Editing a helical minibinder against a Streptomyces MarR regulator

The target is a DNA-binding transcriptional regulator of the MarR family from Streptomyces. Its binding site is mostly helical, with nonpolar patches bordered by charged residues.

Target sequence: MSAERAAQREPQPQSQSQSQPDARGGGAGPAGQLGRQRLFSGTALAAFRLNGQFLSVAEGLARPAGLTAARWQVLGAVVDEPLPVSGIARAMGISRQSVQRIADLLVERGLAAYEPNPAHRRAKLLVPTAEGREAMGRIGPGHAAFADRLSEALGGEREFAEVLATLGRLSEALDRLETESPPNG

The starting binder has 63 residues in three helices: MDYYELFVLAMLMQAAMMSRDPEVRRHVRRMLRRFQRRMRRSGDPNPDLDRNIERYIRRLERR

A model of the two together, with the target as the first chain:
């Protein structure tokens, strides 16, 4: 497989290595295009890594509260309104069997309860108990402490706000590009 | 304000945004609206966060 960066794209670069600047500030030729490709893929790689890092943080926040991140997500999905196990599974993007096991454990531990679903004879609703709400509340101090430590690691609240703003600009740009796709259908 | 609640909403958003189930999308949209209302009542002026929450709500409304 010749999957080297030889770039199977055949742009037909001329033998002229013209890197005349343009208004965009990056080179218009193949070198500038390669640089933008590297930035695009590198940004995506960073975003996927950050997603995993925040999920790892969630596990660490949940553990001192006597929860796992998955148990926290199940309780969180029903804190405002109940759902059946199938709805929770769809909200979490995991199998119904996995959520059923977690829900049964939460009920066994007194953190949640099954209630009849007036709209559906067979599909019980999961609701948090008072103890389940209290368990989720115990995540609060660790969440606050982690926010403080992350802010300090970034150099302070202003630096932290700049990180969030930069991520927001990236998200807005991706939204714009989606909107500029041809209407179509 | 209990911003750990927004953290769990963030974990749910990935699957909710991909879901074809209108009931799931409405459920997560209502969770976001409730959090947004609490934030607005708290006197904590977060216009950027408010705008981002509104954007996510609008995407969950898309068919």
């Amino acid at each position: 497989m010749s999957a080297e960066r030889a770039a199977q794209r055949e742009p037909q670069p001329q033998s002229q290595s013209q890197s005349q600047p343009d208004a965009r500030g990056g080179g218009a030729g193949p070198a500038g295009q390669l640089g933008r490709q590297r930035l695009f893929s590198g940004t995506a790689l960073a975003a996927f890594r950050l997603n995993g890092q925040f999920l790892s943080v969630a596990e660490g926040l949940a553990r001192p509260a006597g929860l796992t991140a998955a148990r926290w997500q199940v309780l969180g999905a029903v804190v405002d309104e109940p759902l059946p196990v199938s709805g929770i599974a769809r909200a979490m993007g995991i199998s119904r069997q996995s959520v059923q096991r977690i829900a049964d454990l939460l009920v066994e531990r007194g953190l949640a309860a099954y209630e009849p679903n007036p709209a559906h004879r067979r599909a019980k609703l999961l609701v948090p108990t008072a103890e389940g709400r209290e368990a989720m509340g115990r995540i609060g101090p660790g969440h606050a402490a982690f926010a403080d430590r992350l802010s300090e690691a970034l150099g302070g609240e202003r630096e932290f706000a700049e990180v969030l703003a930069t991520l927001g600009r990236l998200s807005e740009a991706l939204d714009r590009l989606e909107t500029e796709s041809p209407p179509n259908g | 304000m209990d911003y750990y609640e927004l953290f769990v909403l963030a974990m749910l958003m990935q699957a909710a945004m991909m879901s074809r189930d209108p009931e799931v999308r409405r459920h997560v949209r209502r969770m976001l609206r409730r959090f947004q209302r609490r934030m607005r009542r708290s006197g904590d002026p977060n216009p950027d966060l408010d705008r981002n929450i509104e954007r996510y709500i609008r995407r969950l409304e898309r068919r």

Binder helix 1 lies against target F54, A58, W72 and Q73, helix 2 runs past target D80 and E81, and helix 3 faces target E172, D175 and E178. The structures are computed rather than measured, as is every verdict on whether an edit helps, harms or maintains binding. Each design is made from the incumbent, the best design so far, and compared with it.

Problem: What follows from Y4S, which puts a small polar residue near the start of helix 1?

Solution: The modelled interaction gets stronger, and Y4S joins the incumbent. Tyrosine rests against target M136, G137, G140 and H143, whereas serine keeps only H143. Binder R55 also loses its salt bridge to target E172. Lost contacts do not explain a gain, though the bulky ring may fit awkwardly against this target helix.

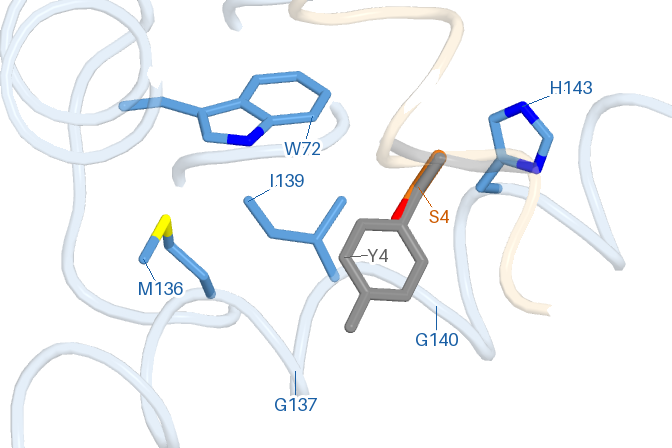
Y4S with target W72, M136, G137, G140 and H143, showing the old side chain in gray, the new in orange and target residues in blue. These views use one predicted model apiece and draw its polar contacts as dashes; the text goes by what most predictions agree on, which may be fewer bonds.

Problem: How does H27K, a flexible positive side chain in helix 2, fare?

Solution: It makes the modelled interaction much weaker, so histidine stays. Histidine hydrogen-bonds to the backbone of target A77 and lies against E81 and L83. Lysine keeps L83 and pairs with E81 but gives up the backbone bond, while binder D21 stops packing against target R90. A salt bridge seems a poor substitute for that precisely placed bond.

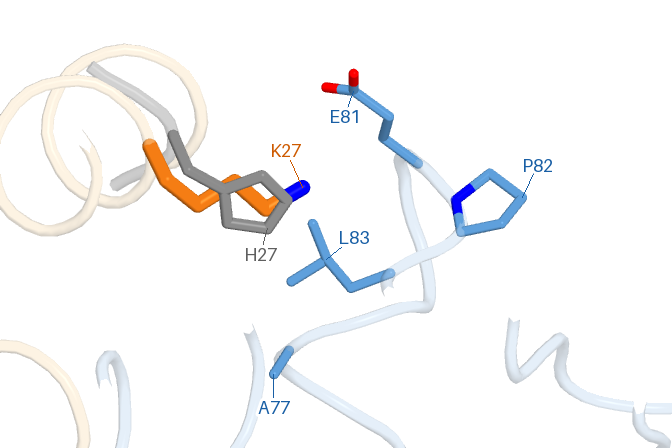
H27K with target A77, E81, P82 and L83.

Problem: What does L12Q, an amide in the middle of helix 1, do?

Solution: The modelled interaction weakens, and the edit is dropped. Glutamine retains leucine's contact with target A77 and adds a hydrogen bond to the Q73 backbone. Elsewhere, binder R34 gains a bond to the backbone of target D80, and binder Q14 loses one to target N51. The new bonds may not repay that loss and the cost of taking the amide out of water.

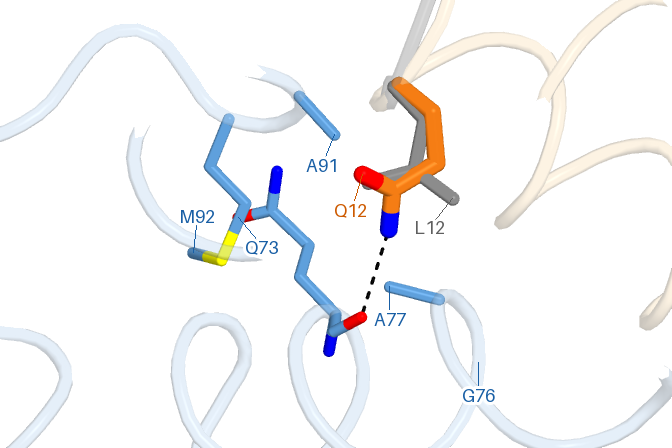
L12Q with target Q73, G76, A77, A91 and M92.

Problem: What happens when H27F places a nonpolar ring in helix 2?

Solution: The result is a weaker modelled interaction, and the incumbent stands. Phenylalanine touches target A77, L83 and A91 but cannot make histidine's bond to the A77 backbone. Binder R38 and R55 gain salt bridges to target D80 and E172 respectively, while binder D21 again loses its packing against target R90. Both replacements for H27 forfeit the backbone bond, which suggests that it matters.

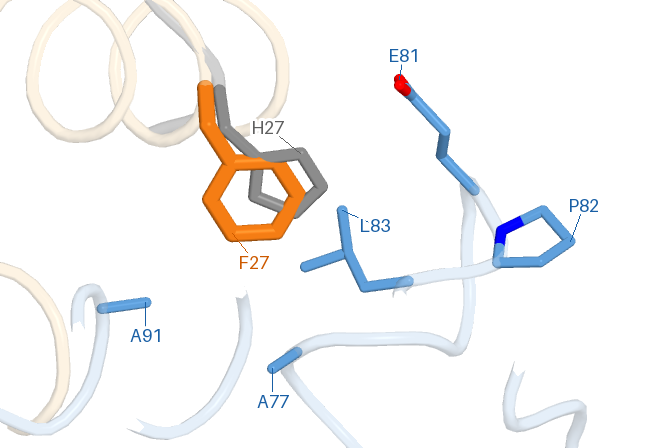
H27F with target A77, E81, L83 and A91.

Problem: Y3L exchanges a ring for a branched chain early in helix 1. What is the effect?

Solution: The modelled interaction gets weaker, so tyrosine remains. Either residue only grazes target H143, and binder R55 switches its salt bridge from target D175 to E172. These contacts offer no clear explanation.

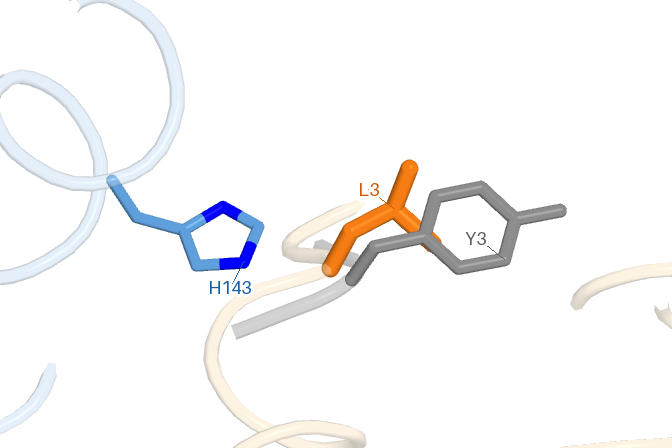
Y3L with target H143.

Problem: How does the design respond to M11V, a shorter, branched residue in helix 1?

Solution: Its modelled interaction is far weaker, and methionine is kept. Methionine spans target L55, A58, W72 and Q73, while valine reaches only L55 and Q73. Binder V8 also loses touch with target Q73. Valine is probably too short to fill this space, and its branching suits a helix less well.

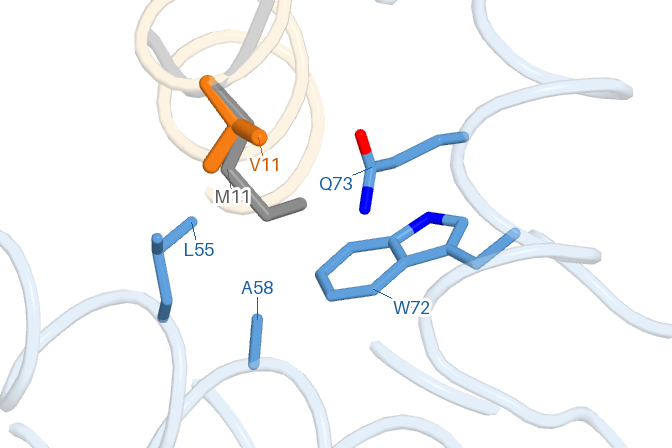
M11V with target L55, A58, W72 and Q73.

Problem: F7L keeps a helix 1 position nonpolar while removing its ring. What results?

Solution: The modelled interaction weakens sharply, and the edit is discarded. Phenylalanine nestles among target F54, A58, W72 and H143. The leucine design cannot be placed reliably on the target, so its contacts are unknown. This largely aromatic pocket plausibly needs a broad, flat partner.

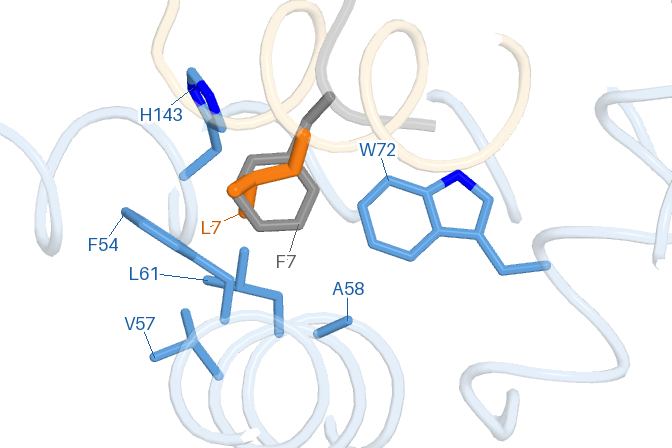
F7L laid onto the earlier design's pose, with target F54, V57, A58, L61, W72 and H143.

Problem: What comes of M11Y, which brings a hydroxyl-bearing ring into helix 1?

Solution: A much weaker modelled interaction follows, leaving the incumbent in place. Tyrosine hydrogen-bonds to the backbones of target F54 and L55 and contacts F54, L55, A58 and Q73, but misses W72, which methionine reaches. The bond from binder Q14 to target N51 also disappears. Together with M11V, this suggests that the space suits a long, flexible, unbranched chain.

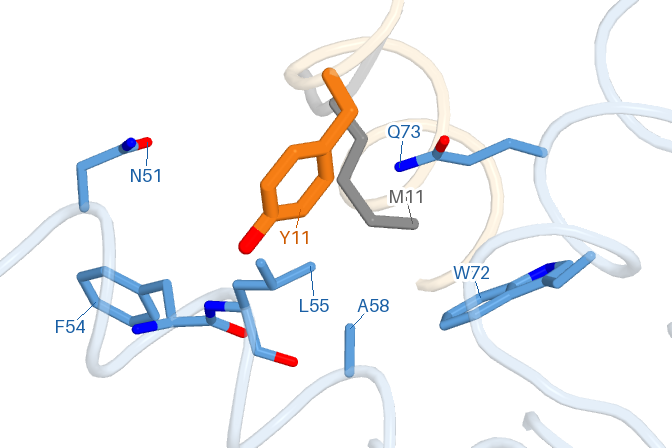
M11Y with target N51, F54, L55, A58, W72 and Q73.

Problem: What does A15I, a larger nonpolar residue late in helix 1, bring?

Solution: It weakens the modelled interaction and is set aside. Alanine touches target M92, and isoleucine extends to A91 and G93 as well. The wider contact may reflect crowding where the helix already approaches the target closely.

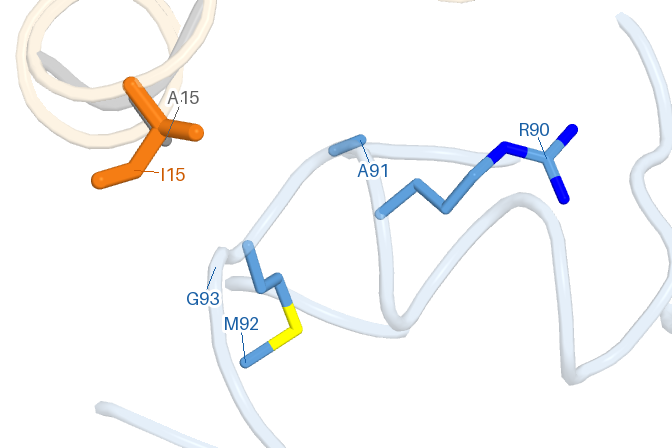
A15I with target R90, A91, M92 and G93.

Problem: One position further along helix 1, how does A16M do?

Solution: The modelled interaction becomes much weaker, so alanine stays. Both residues merely brush target A91, leaving the drop unexplained by contacts. The longer chain might disturb the binder's own packing or its approach to the target.

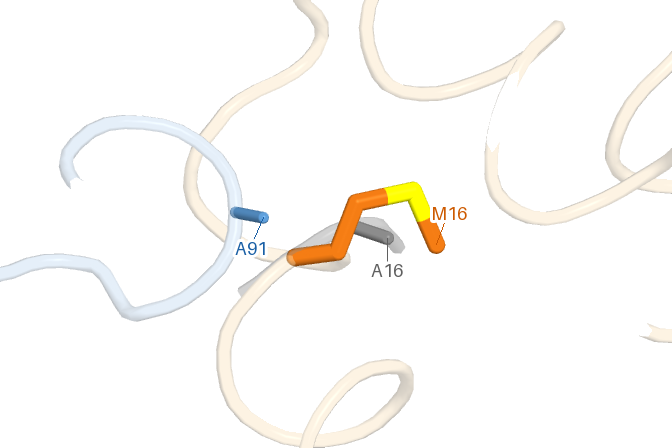
A16M with target A91.

Problem: R59N replaces a positive charge in helix 3 with a short amide. Which way does it go?

Solution: The modelled interaction holds about steady, and the incumbent keeps arginine. A salt bridge to target E178 gives way to a hydrogen bond to D175, and binder R55 gains a bond to the backbone of target G168. The polar contacts here appear to trade roughly evenly.

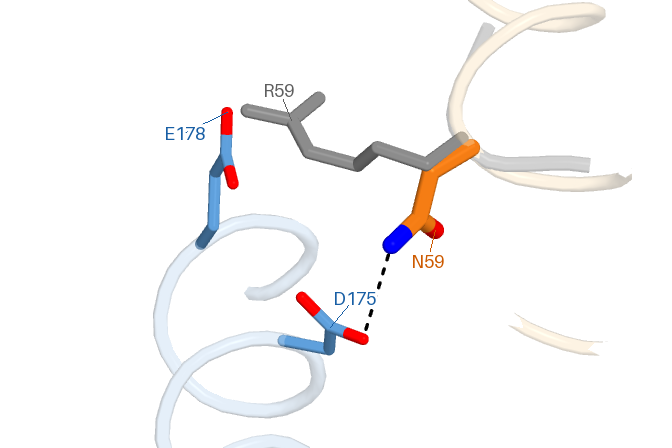
R59N with target D175 and E178.

Problem: What if A16W places a large aromatic residue late in helix 1?

Solution: The modelled interaction gets far weaker, and the edit is not retained. Alanine scarcely meets target A91, and the tryptophan design yields no trustworthy bound arrangement to inspect. Since methionine also fares badly, the position probably has little room.

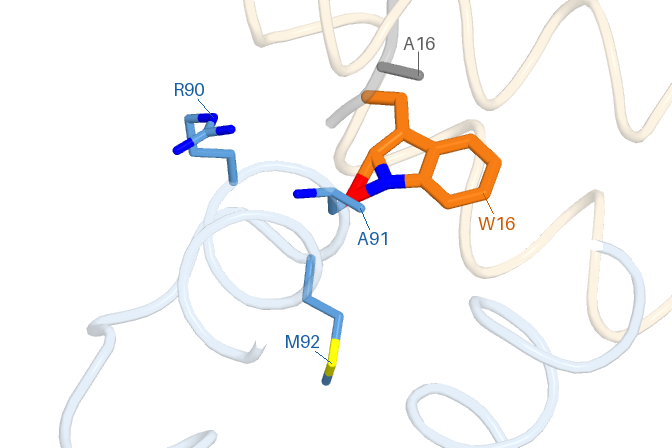
A16W with target R90, A91 and M92.

Problem: How does V8P, a proline within helix 1, turn out?

Solution: The modelled interaction strengthens, and V8P is carried forward with Y4S. Valine contacts target W72 and Q73, whereas proline sits against W72 and G76. Binder F7 now reaches target V57, and binder L12 reaches target Q73. Binder M11 gains a hydrogen bond from its backbone to target Q73 while losing contact with W72. Proline often disrupts helices, but here its compact ring or a small bend may let its neighbors settle better.

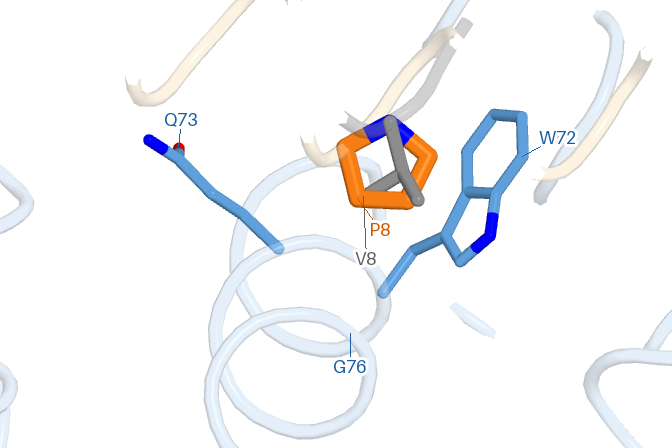
V8P with target W72, Q73 and G76.

Problem: What is the effect of S42A, which removes a hydroxyl near the end of helix 2?

Solution: It gives a stronger modelled interaction and enters the incumbent. Neither residue makes lasting contact with the target, so the interface supplies no reason. Alanine's greater preference for helices may steady the binder's fold.

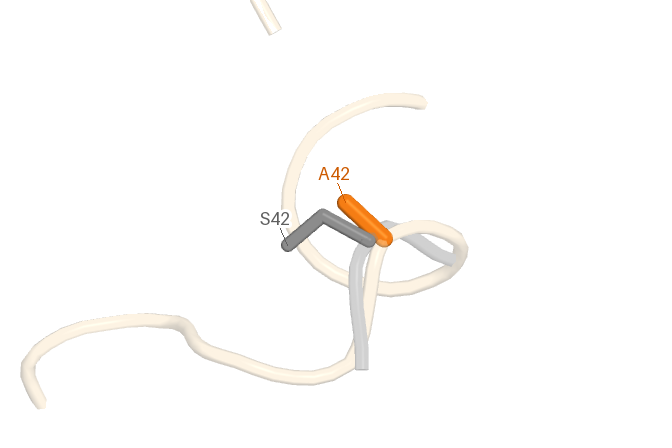
S42A, with no target residue near enough to draw.

Problem: How does L12N, a short amide midway along helix 1, compare?

Solution: The modelled interaction is essentially unchanged, and leucine remains. In this incumbent, leucine contacts target Q73, A77, A91 and M92. Asparagine hydrogen-bonds to Q73 and keeps A91 and M92. Binder M11 and D21 gain packing against target W72 and R90 respectively, while binder F7 loses target V57. The gains and losses seem to balance. Because L12Q is made in an earlier incumbent, its different outcome cannot be assigned to chain length alone.

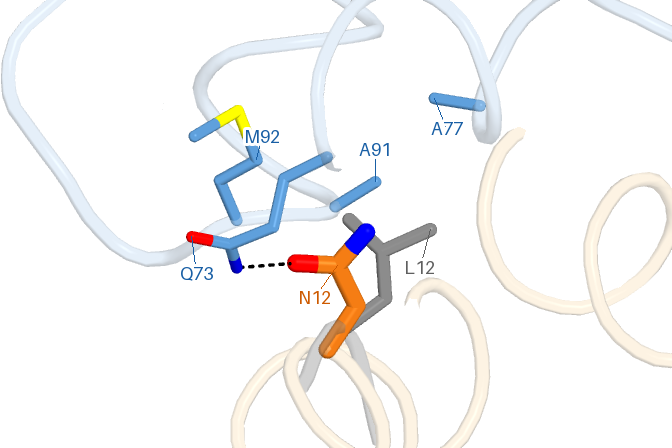
L12N with target Q73, A77, A91 and M92.

The best design overall carries Y4S, V8P and S42A. Its modelled interaction is much stronger than the starting design's, and its interface is predicted with confidence.

Final sequence: MDYSELFPLAMLMQAAMMSRDPEVRRHVRRMLRRFQRRMRRAGDPNPDLDRNIERYIRRLERR

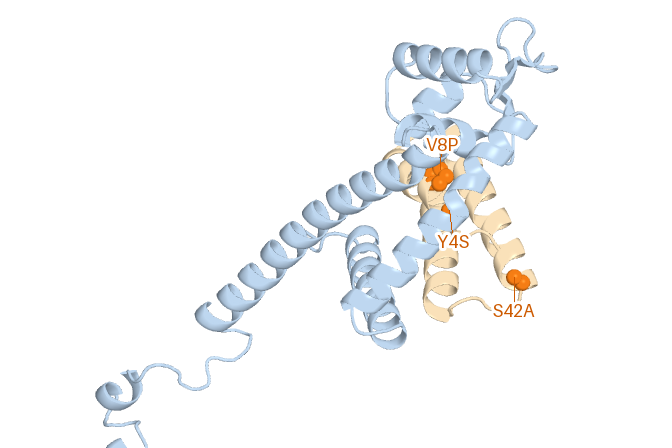
The final complex, with the target pale blue, the binder pale orange and the side chains changed by Y4S, V8P and S42A as orange spheres.

The predictions favor a binder whose helix 1 presents an aromatic F7 to the target pocket around F54, W72 and H143, and a flexible M11 to target L55, A58 and Q73. Around these anchors they favor compact binder residues: serine at 4, proline at 8, and alanine at 15 and 16. Binder position 12 takes leucine or, in the final setting, asparagine. Tyrosine at 3 and alanine at 42 are preferred for reasons the contacts do not reveal.

On helix 2, the predictions favor H27 with its bond to the backbone of target A77. Binder R30 and R34 meet the target's acidic D80 and E81 loop, binder D21 pairs with target R90, and binder R55 and R59 pair with target D175 and E178, although asparagine serves about as well at 59. The edits to avoid in the binder are those that shrink F7, shorten or stiffen M11, put glutamine at 12, enlarge A15 or A16, or trade the H27 hydrogen bond for charge or nonpolar surface.